Mutations in a minibinder against a Pseudomonas antirestriction protein

The target was an antirestriction protein from Pseudomonas.

Target sequence: MIIQDQESTPVTSTIVADADRLDFFPTYFGKYFMAGENLLYVHADRFVQNYQRGYWNFYTLSNGGFFAALDTDKEQHVVIADNYCSERMSAEAAGVTLMLFVLGRLLAARIPENESDRFIDLYHKLREFALEHAEAQAILTAID

Starting binder sequence: SYQEYEEKFVEYYLKKRIKLSGQPEDLDEVVSYVLKNYTKEDILDEIELYIELFDDPSEIQISIYEAIKET

A model of the two together, with the target as the first chain:
């Protein structure tokens, strides 16, 4: 039985304009933005099978979260052995999945509590979008 | 020699950005952004995290560190 959330507004995504791209990672990762960006690319290379490097679109969420995804219509094959995950999903769903892993990794790192609290908030905002996503099942299987 | 080092640094960063994102961003803009918006302490904090995550600082972080330690 699925409990319907009648008291919340759906989380929507908006693509970041080219002029605002330089600010994207600093806005969300703060001073740690080079580490955060590199974590994204490392996780993509590790988890996306036959990962084809390319242009990434950046997305803001109406609840204040964020994610990035490859600009491609090709189906992404996400394999995460530790989670017994072999899921096929859109580039958008893969991007959401990868960013959830990035935020999770930052939460396991030695960082000040105020930064950890900020990343916890961002993680939950992105997870809220993931739960409403058309491909939620694939995303949730990957992050389990 | 400094010019040669700078050219090799820019080439390395552009190759990494093209390889991962497909659209290079201006490396001078990134360096300028960091120096404009973050304190020396902030920059050092990120370098420490980066080493924790990846065992080495990035090439751009090394260049930024060398620039700020003279101040």
């Amino acid at each position: 039985m699925i409990i319907q959330d009648q008291e919340s507004t759906p989380v929507t995504s908006t693509i970041v304009a080219d002029a605002d791209r330089l600010d994207f990672f600093p806005t969300y990762f703060g001073k740690y933005f080079m580490a955060g960006e590199n974590l994204l690319y490392v996780h993509a290379d590790r988890f996306v099978q036959n990962y084809q490097r390319g242009y990434w679109n950046f997305y803001t969420l109406s609840n204040g979260g964020f994610f990035a995804a490859l600009d491609t219509d090709k189906e992404q094959h996400v394999v995460i052995a530790d989670n017994y995950c072999s899921e096929r999903m859109s580039a958008e769903a893969a991007g959401v999945t990868l960013m959830l892993f990035v935020l999770g990794r930052l939460l396991a790192a030695r960082i000040p509590e105020n930064e950890s609290d900020r990343f916890i908030d961002l993680y939950h905002k992105l997870r809220e979008f993931a739960l409403e996503h058309a491909e939620a099942q694939a995303i949730l299987t990957a992050i389990d | 020699s400094y010019q040669e080092y700078e050219e090799k640094f820019v080439e390395y960063y552009l190759k990494k950005r093209i390889k991962l994102s497909g659209q290079p961003e201006d490396l001078d803009e990134v360096v300028s952004y960091v120096l404009k918006n973050y304190t020396k302490e902030d920059i050092l904090d990120e370098i420490e995290l980066y080493i924790e995550l990846f065992d080495d600082p990035s090439e751009i972080q090394i260049s930024i560190y060398e620039a700020i330690k003279e101040t």

Every structure and binding effect described here was computed, not measured.

Trial 1 made L53Q in the binder's third helix, where Leu53 rested against target Leu39 and Arg105. There was reason to expect that L53Q made binding much weaker. The variant could not be placed reliably on the target, so it had no contacts to examine. A polar amide probably suited the nonpolar surface of Leu39 and the Arg105 stem poorly. The starting design was kept.

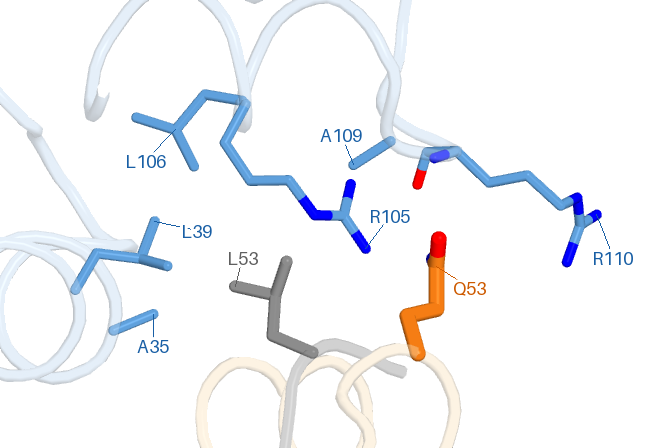
L53Q laid onto the earlier pose, with the old side chain gray, the new one orange, and target Ala35, Leu39, Arg105, Leu106, Ala109 and Arg110 blue. Throughout, dashed lines are the polar contacts of just the one model drawn; a bond that most other predictions lack is treated as absent in the text.

Trial 2 was G22S/E46M. Binder Gly22, in a loop, grazed target Gly54. Binder Glu46, in helix 3, lay against target Lys31, Tyr32 and Met34 and hydrogen-bonded to the backbone of Phe33, Met34 and Ala35. Benchmarked against the best design so far, the variant ranked far lower for predicted binding. Ser22 had no lasting contact, Met46 kept only target Lys31, and the binder shifted. Methionine cannot replace a carboxylate's bonds to backbone amides, a plausible cause, although the serine may have contributed.

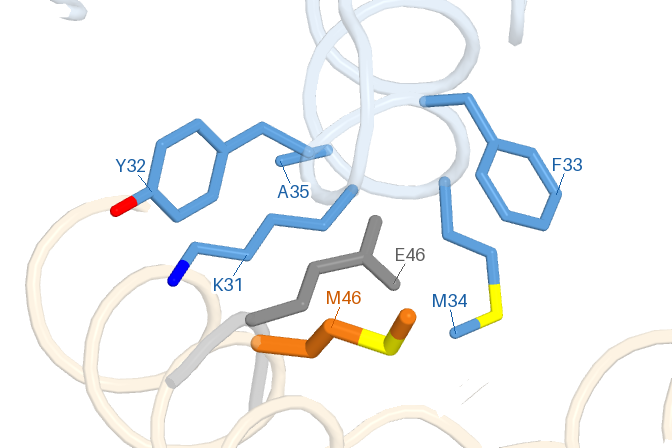
E46M beside target Lys31, Tyr32, Phe33, Met34 and Ala35.

Trial 3 was L20K/F54L. Binder Leu20, in helix 1, had no stable target contact, while Phe54, in the loop after helix 3, leaned on target Asn38 and Leu39. The predicted outcome was a large loss of affinity. Lys20 only brushed target Val42, Tyr51 and Arg53, and Leu54 kept Leu39 alone. Binder Tyr33 also lost its hydrogen bond to target Asp23. A positive charge near Arg53 or the smaller side chain at 54 could have been responsible.

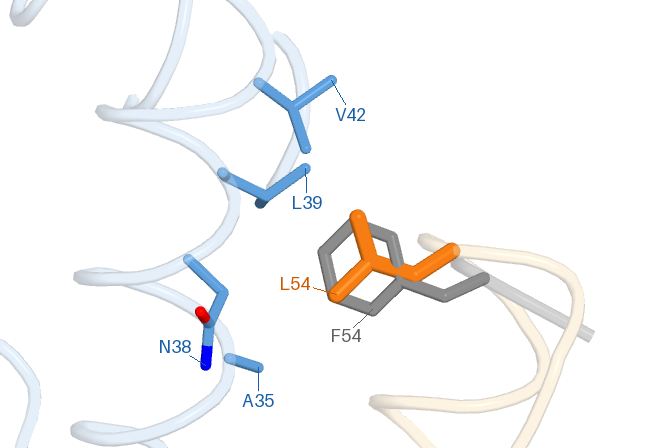
F54L with target Ala35, Asn38, Leu39 and Val42.

Trial 4, L20Y/D42A, changed the same binder leucine along with Asp42, which formed a salt bridge from helix 3 to target Lys31. For this variant, the computed strength of binding shrank. Tyr20 settled against target Tyr41, Val42 and Asp45, and its backbone hydrogen-bonded to Tyr51. Ala42 still touched Lys31 but could not pair with its charge. The lost salt bridge may have outweighed the new aromatic packing, though neither mutation was tested alone.

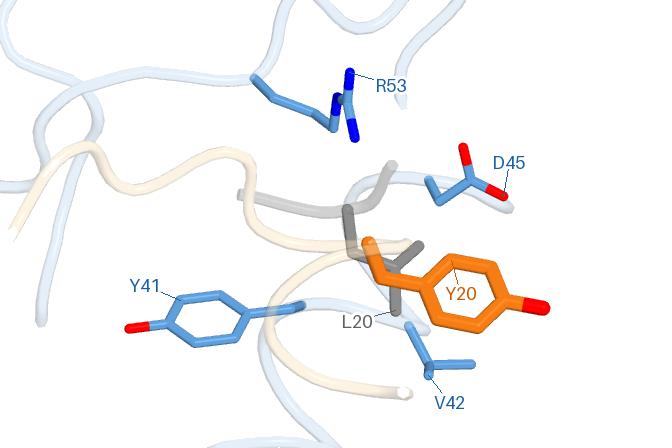
L20Y with target Tyr41, Val42, Asp45 and Arg53, the old binder laid onto the new pose.

Trial 5 was G22I/Y33D. Binder Gly22 lightly touched target Gly54, and binder Tyr33, in helix 2, covered target Leu22 and Pro26 while hydrogen-bonding to Asp23. On the prediction, I called the pair a loser for binding by a wide margin. Neither new residue held a contact, the pose moved, and binder Val34 and Tyr38 came off target Phe33 and Gly30, respectively. Aspartate removed a ring and may have repelled Asp23, while isoleucine may have strained a loop suited to glycine.

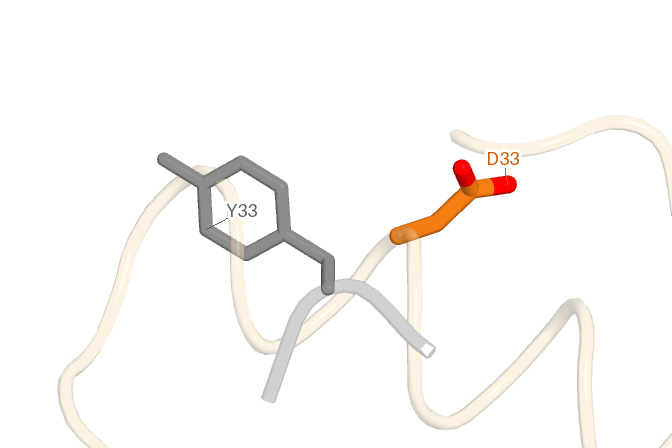
Y33D with the old binder laid onto the new pose and no target residue near enough to draw.

Trial 6 made K19E in helix 1, where binder Lys19 had only a glancing contact with target Arg53. Introduced into the best design so far, K19E produced a large gain in predicted binding and was carried forward. The backbone of Glu19 hydrogen-bonded to Arg53. Binder Phe9, Val10 and Tyr13 now gathered on target Met34, which binder Gln61 left. Reversing the charge probably relieved repulsion from the arginine and let helix 1 settle onto the target.

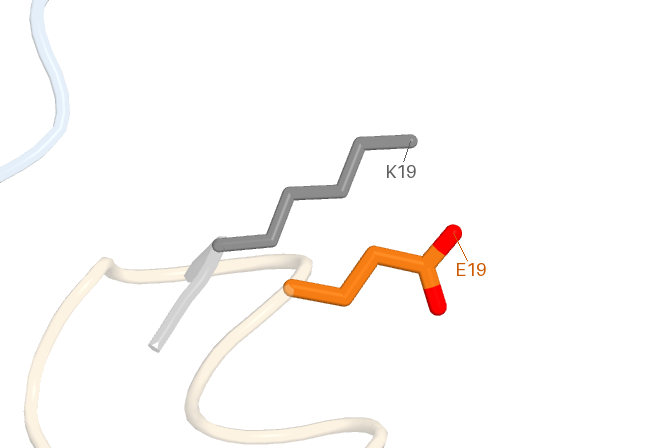
K19E with the old binder overlaid on the new pose and no target residue within drawing distance.

Trial 7 added K16L/F54L to the K19E design. Binder Lys16, in helix 1, skimmed target Asn38, and Phe54 lay on target Asn38, Leu39 and Val42. There was reason to expect that the pair made binding much weaker. Leu16 pressed against Asn38, while Leu54 scarcely reached Val42. Binder Tyr13 lost its packing and hydrogen bond with Asn38, and Val10 left target Met34. Either a disturbed helix 1 or thinner packing at 54 could have explained the result.

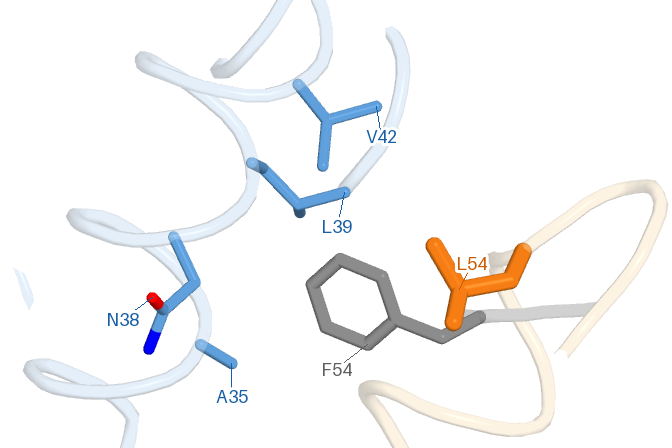
F54L near target Ala35, Asn38, Leu39 and Val42.

Trial 8 tested K16L alone, again replacing the lysine at the edge of target Asn38. Benchmarked against the best design so far, it ranked far lower for predicted binding. Leu16 packed against Asn38, and the same Val10 and Tyr13 contacts disappeared from the binder. K16L was therefore sufficient for a large modelled loss, perhaps because a branched nonpolar group beside the polar Asn38 displaced Tyr13.

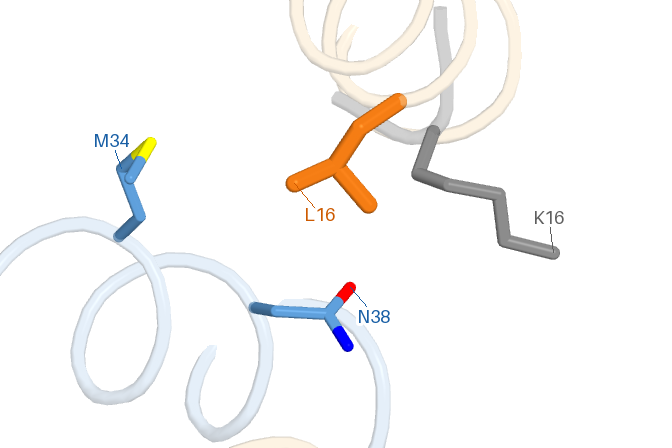
K16L next to target Met34 and Asn38.

Trial 9 was L53V/F54L. Binder Leu53 contacted target Leu39 and Arg105, and its neighbor Phe54 contacted target Asn38, Leu39 and Val42. The predicted outcome was a gain of affinity, and both mutations joined K19E in the best design so far. Val53 retained its partners, while Leu54 kept those of the phenylalanine and added target Ala35. Elsewhere, binder Tyr13 and Tyr33 reached target Phe33, Tyr33 gave up Leu22 and Asp23, and binder Tyr38 bonded to the backbone of target Lys31. Two smaller hydrophobic residues may have fitted this patch better together. F54L had appeared in two losing pairs and L53V was never tried alone, so neither could take the credit.

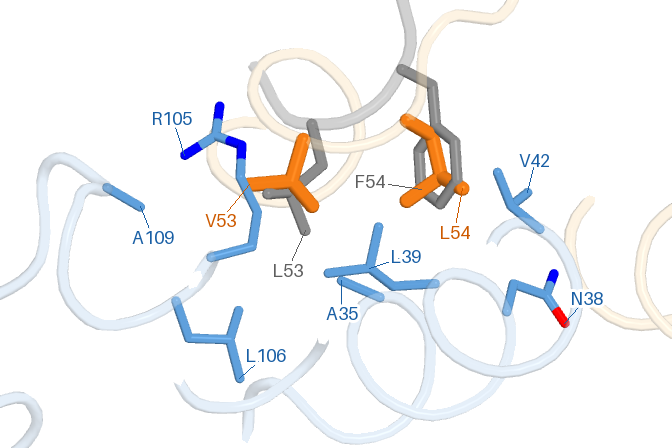
L53V/F54L among target Ala35, Asn38, Leu39, Val42, Arg105, Leu106 and Ala109.

Trial 10, E25I/T71S, changed two binder loop residues that had no persistent contact with the target. For this variant, the modelled strength of binding fell. Ile25 just reached target Leu22, and Ser71 stayed unengaged. Binder Tyr33 returned from target Phe33 to Leu22 and Asp23, and binder Tyr38 lost its bond to the Lys31 backbone. Contacts at the mutated sites did not explain the loss.

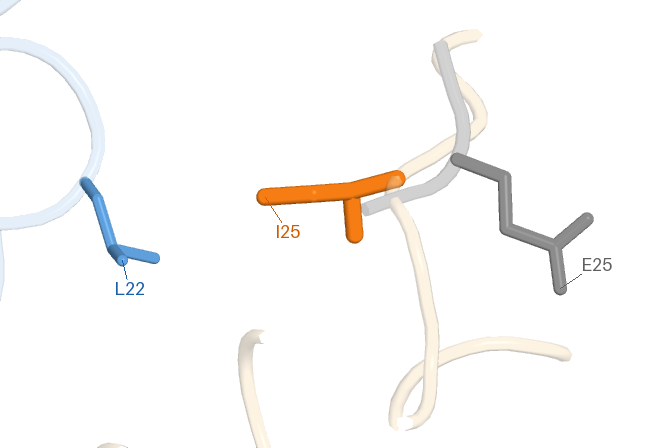
E25I beside target Leu22.

Trial 11 made E29I in helix 2, where binder Glu29 rested on target Leu22. I called E29I about neutral for predicted binding, and it was not carried forward. Ile29 lay on the same leucine, binder Leu20 gained target Tyr41, and binder Leu54 lost target Ala35. The contact at 29 probably relied on side-chain carbons, which either residue could supply, more than on charge.

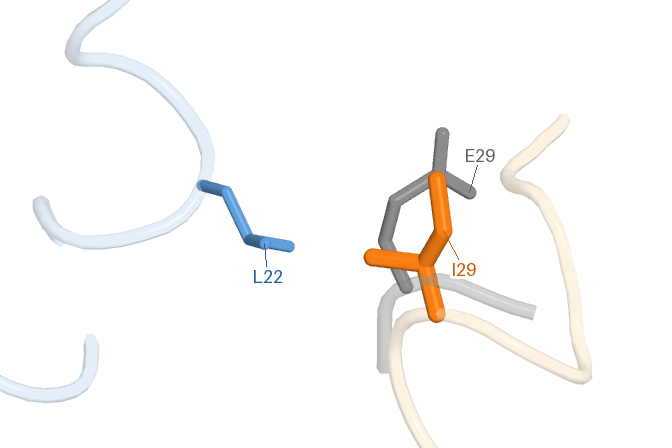
E29I beside target Leu22.

Trial 12 was V53W, at the binder valine that sat against target Leu39 and Arg105. Introduced into the best design so far, it produced a large loss in computed binding. No dependable bound arrangement emerged. The indole was probably too bulky for a site that had accommodated leucine and valine. Together with L53Q, this suggested a need for both modest size and nonpolar character.

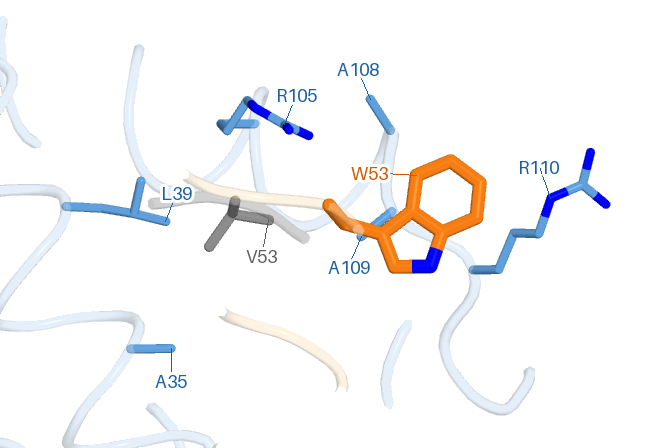
V53W with target Ala35, Leu39, Arg105, Ala108, Ala109 and Arg110.

Trial 13 was K16L/K36E. Binder Lys16 still grazed target Asn38, and Lys36, in helix 2, had no regular partner on the target. There was reason to expect much weaker binding from this pair. Leu16 again lay against Asn38, and Glu36 remained free. Binder Leu20 traded target Asn38 for Tyr41, and Leu54 lost target Ala35. K16L was the likelier cause given its effect alone, although the surrounding contacts changed differently this time.

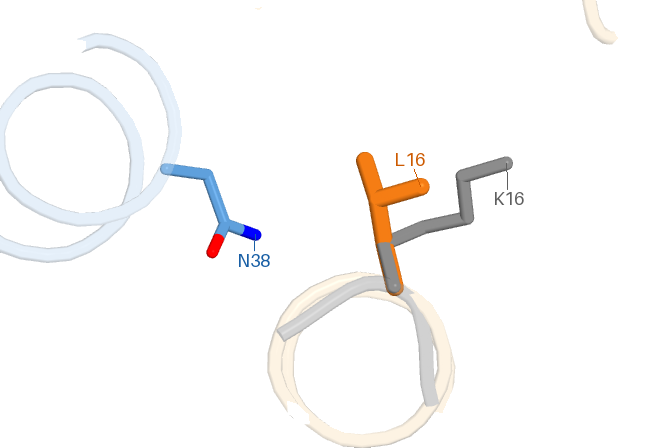
K16L next to target Asn38.

Trial 14 made E46G. Binder Glu46 now packed against target Tyr32 and Met34 and hydrogen-bonded to the backbone of Met34 and Ala35. Benchmarked against the best design so far, the variant ranked lower for predicted binding. Gly46 made only faint contact with target Lys31, Tyr32 and Met34, and the hydrogen bonds were gone. As with methionine here, the missing carboxylate was a likely cause, and glycine may also have loosened helix 3.

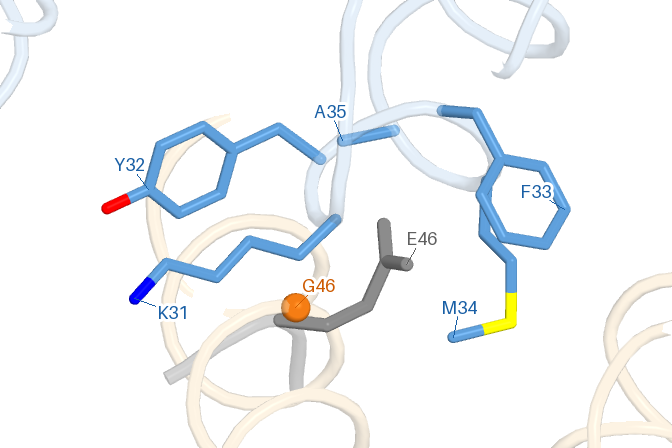
E46G facing target Lys31, Tyr32, Phe33, Met34 and Ala35.

Trial 15 was E19K/P57G. Binder Glu19 bonded through its backbone to target Arg53, and Pro57 sat in a binder loop without lasting target contact. The predicted outcome was a loss of affinity. Lys19 kept the backbone bond and Gly57 gained no partner, while binder Tyr33 left target Phe33 and binder Leu49 left target Ala35. The surviving bond suggested that glutamate's advantage lay in its charge, although a more flexible loop at 57 could also have cost something.

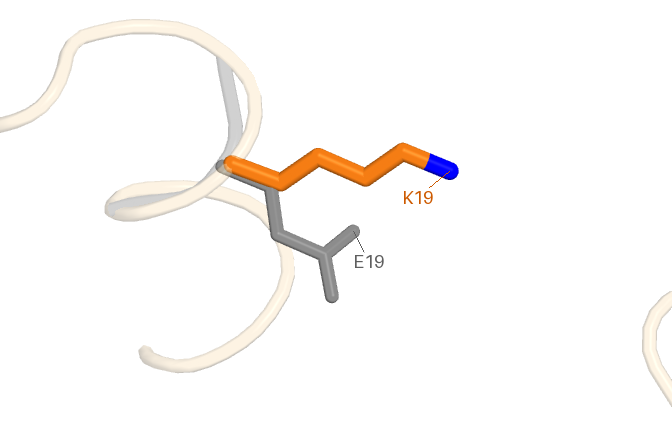
E19K, with no target residue close enough to show.

Trial 16 was L27V/I43V. Binder Leu27, in helix 2, had no steady hold on the target, and Ile43, in helix 3, brushed target Met34. For this variant, the predicted strength of binding shrank. Neither valine maintained a target contact, and binder Tyr13 slipped off target Phe33. The direct contacts explained little, but shorter side chains may have weakened the packing that positioned the binder's helices.

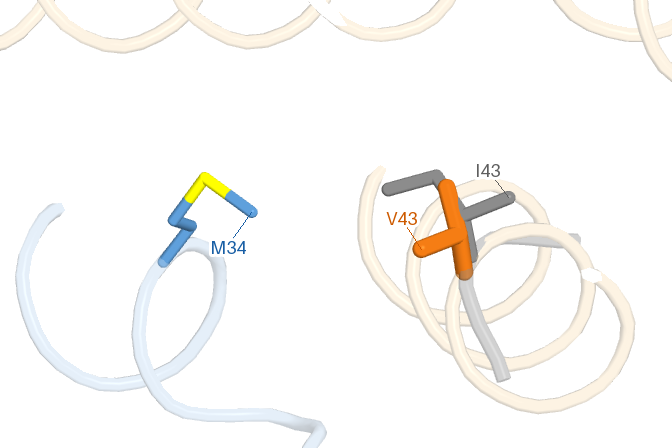
I43V near target Met34.

The best design overall was that of trial 9, K19E/L53V/F54L. It ranked far above the start for predicted binding, and its interface was modelled with confidence.

Final binder sequence: SYQEYEEKFVEYYLKKRIELSGQPEDLDEVVSYVLKNYTKEDILDEIELYIEVLDDPSEIQISIYEAIKET

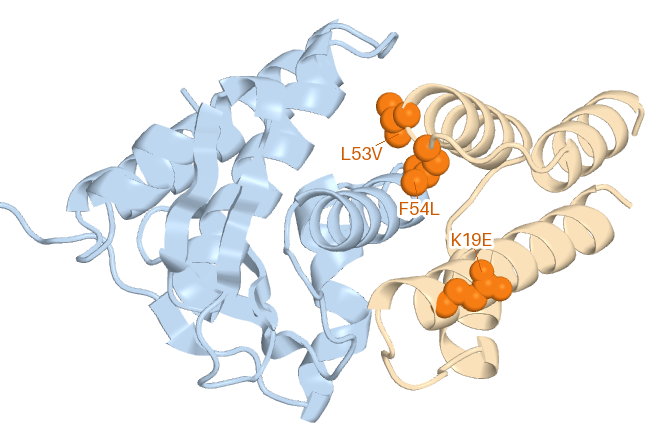
The whole final complex, with the target pale blue, the binder pale orange and the K19E/L53V/F54L side chains as orange spheres.

The predictions favored a binder that surrounded target Phe33, Met34 and Ala35 with aromatic and aliphatic side chains, supplied here by Phe9, Val10, Tyr13, Val30, Tyr33, Val34, Tyr38, Leu49 and Tyr50. Next to that patch, they favored modest hydrophobic residues at binder positions 53 and 54, best as valine and leucine together, against target Leu39, Val42 and Arg105. They also favored glutamate at binder 46, to accept hydrogen bonds from the target backbone, and at binder 19, near target Arg53. Salt bridges flanked the modelled interface, from binder Asp42 and Asp45 to target Lys31 and from binder Arg17 to target Glu37, though none was tested in isolation. Binder position 29 accepted either glutamate or isoleucine.

In the binder, the predictions disfavored glutamine or tryptophan at 53, leucine at 16, lysine at 19 and removal of the carboxylate at 46. With less certainty, because the mutations came in pairs, they also argued against replacing Leu20, Gly22, Tyr33 or Asp42, or shortening Leu27 and Ile43. A new contact at a mutated site was not enough to improve predicted binding, as Leu16 showed, so each change had to be judged across the whole interface.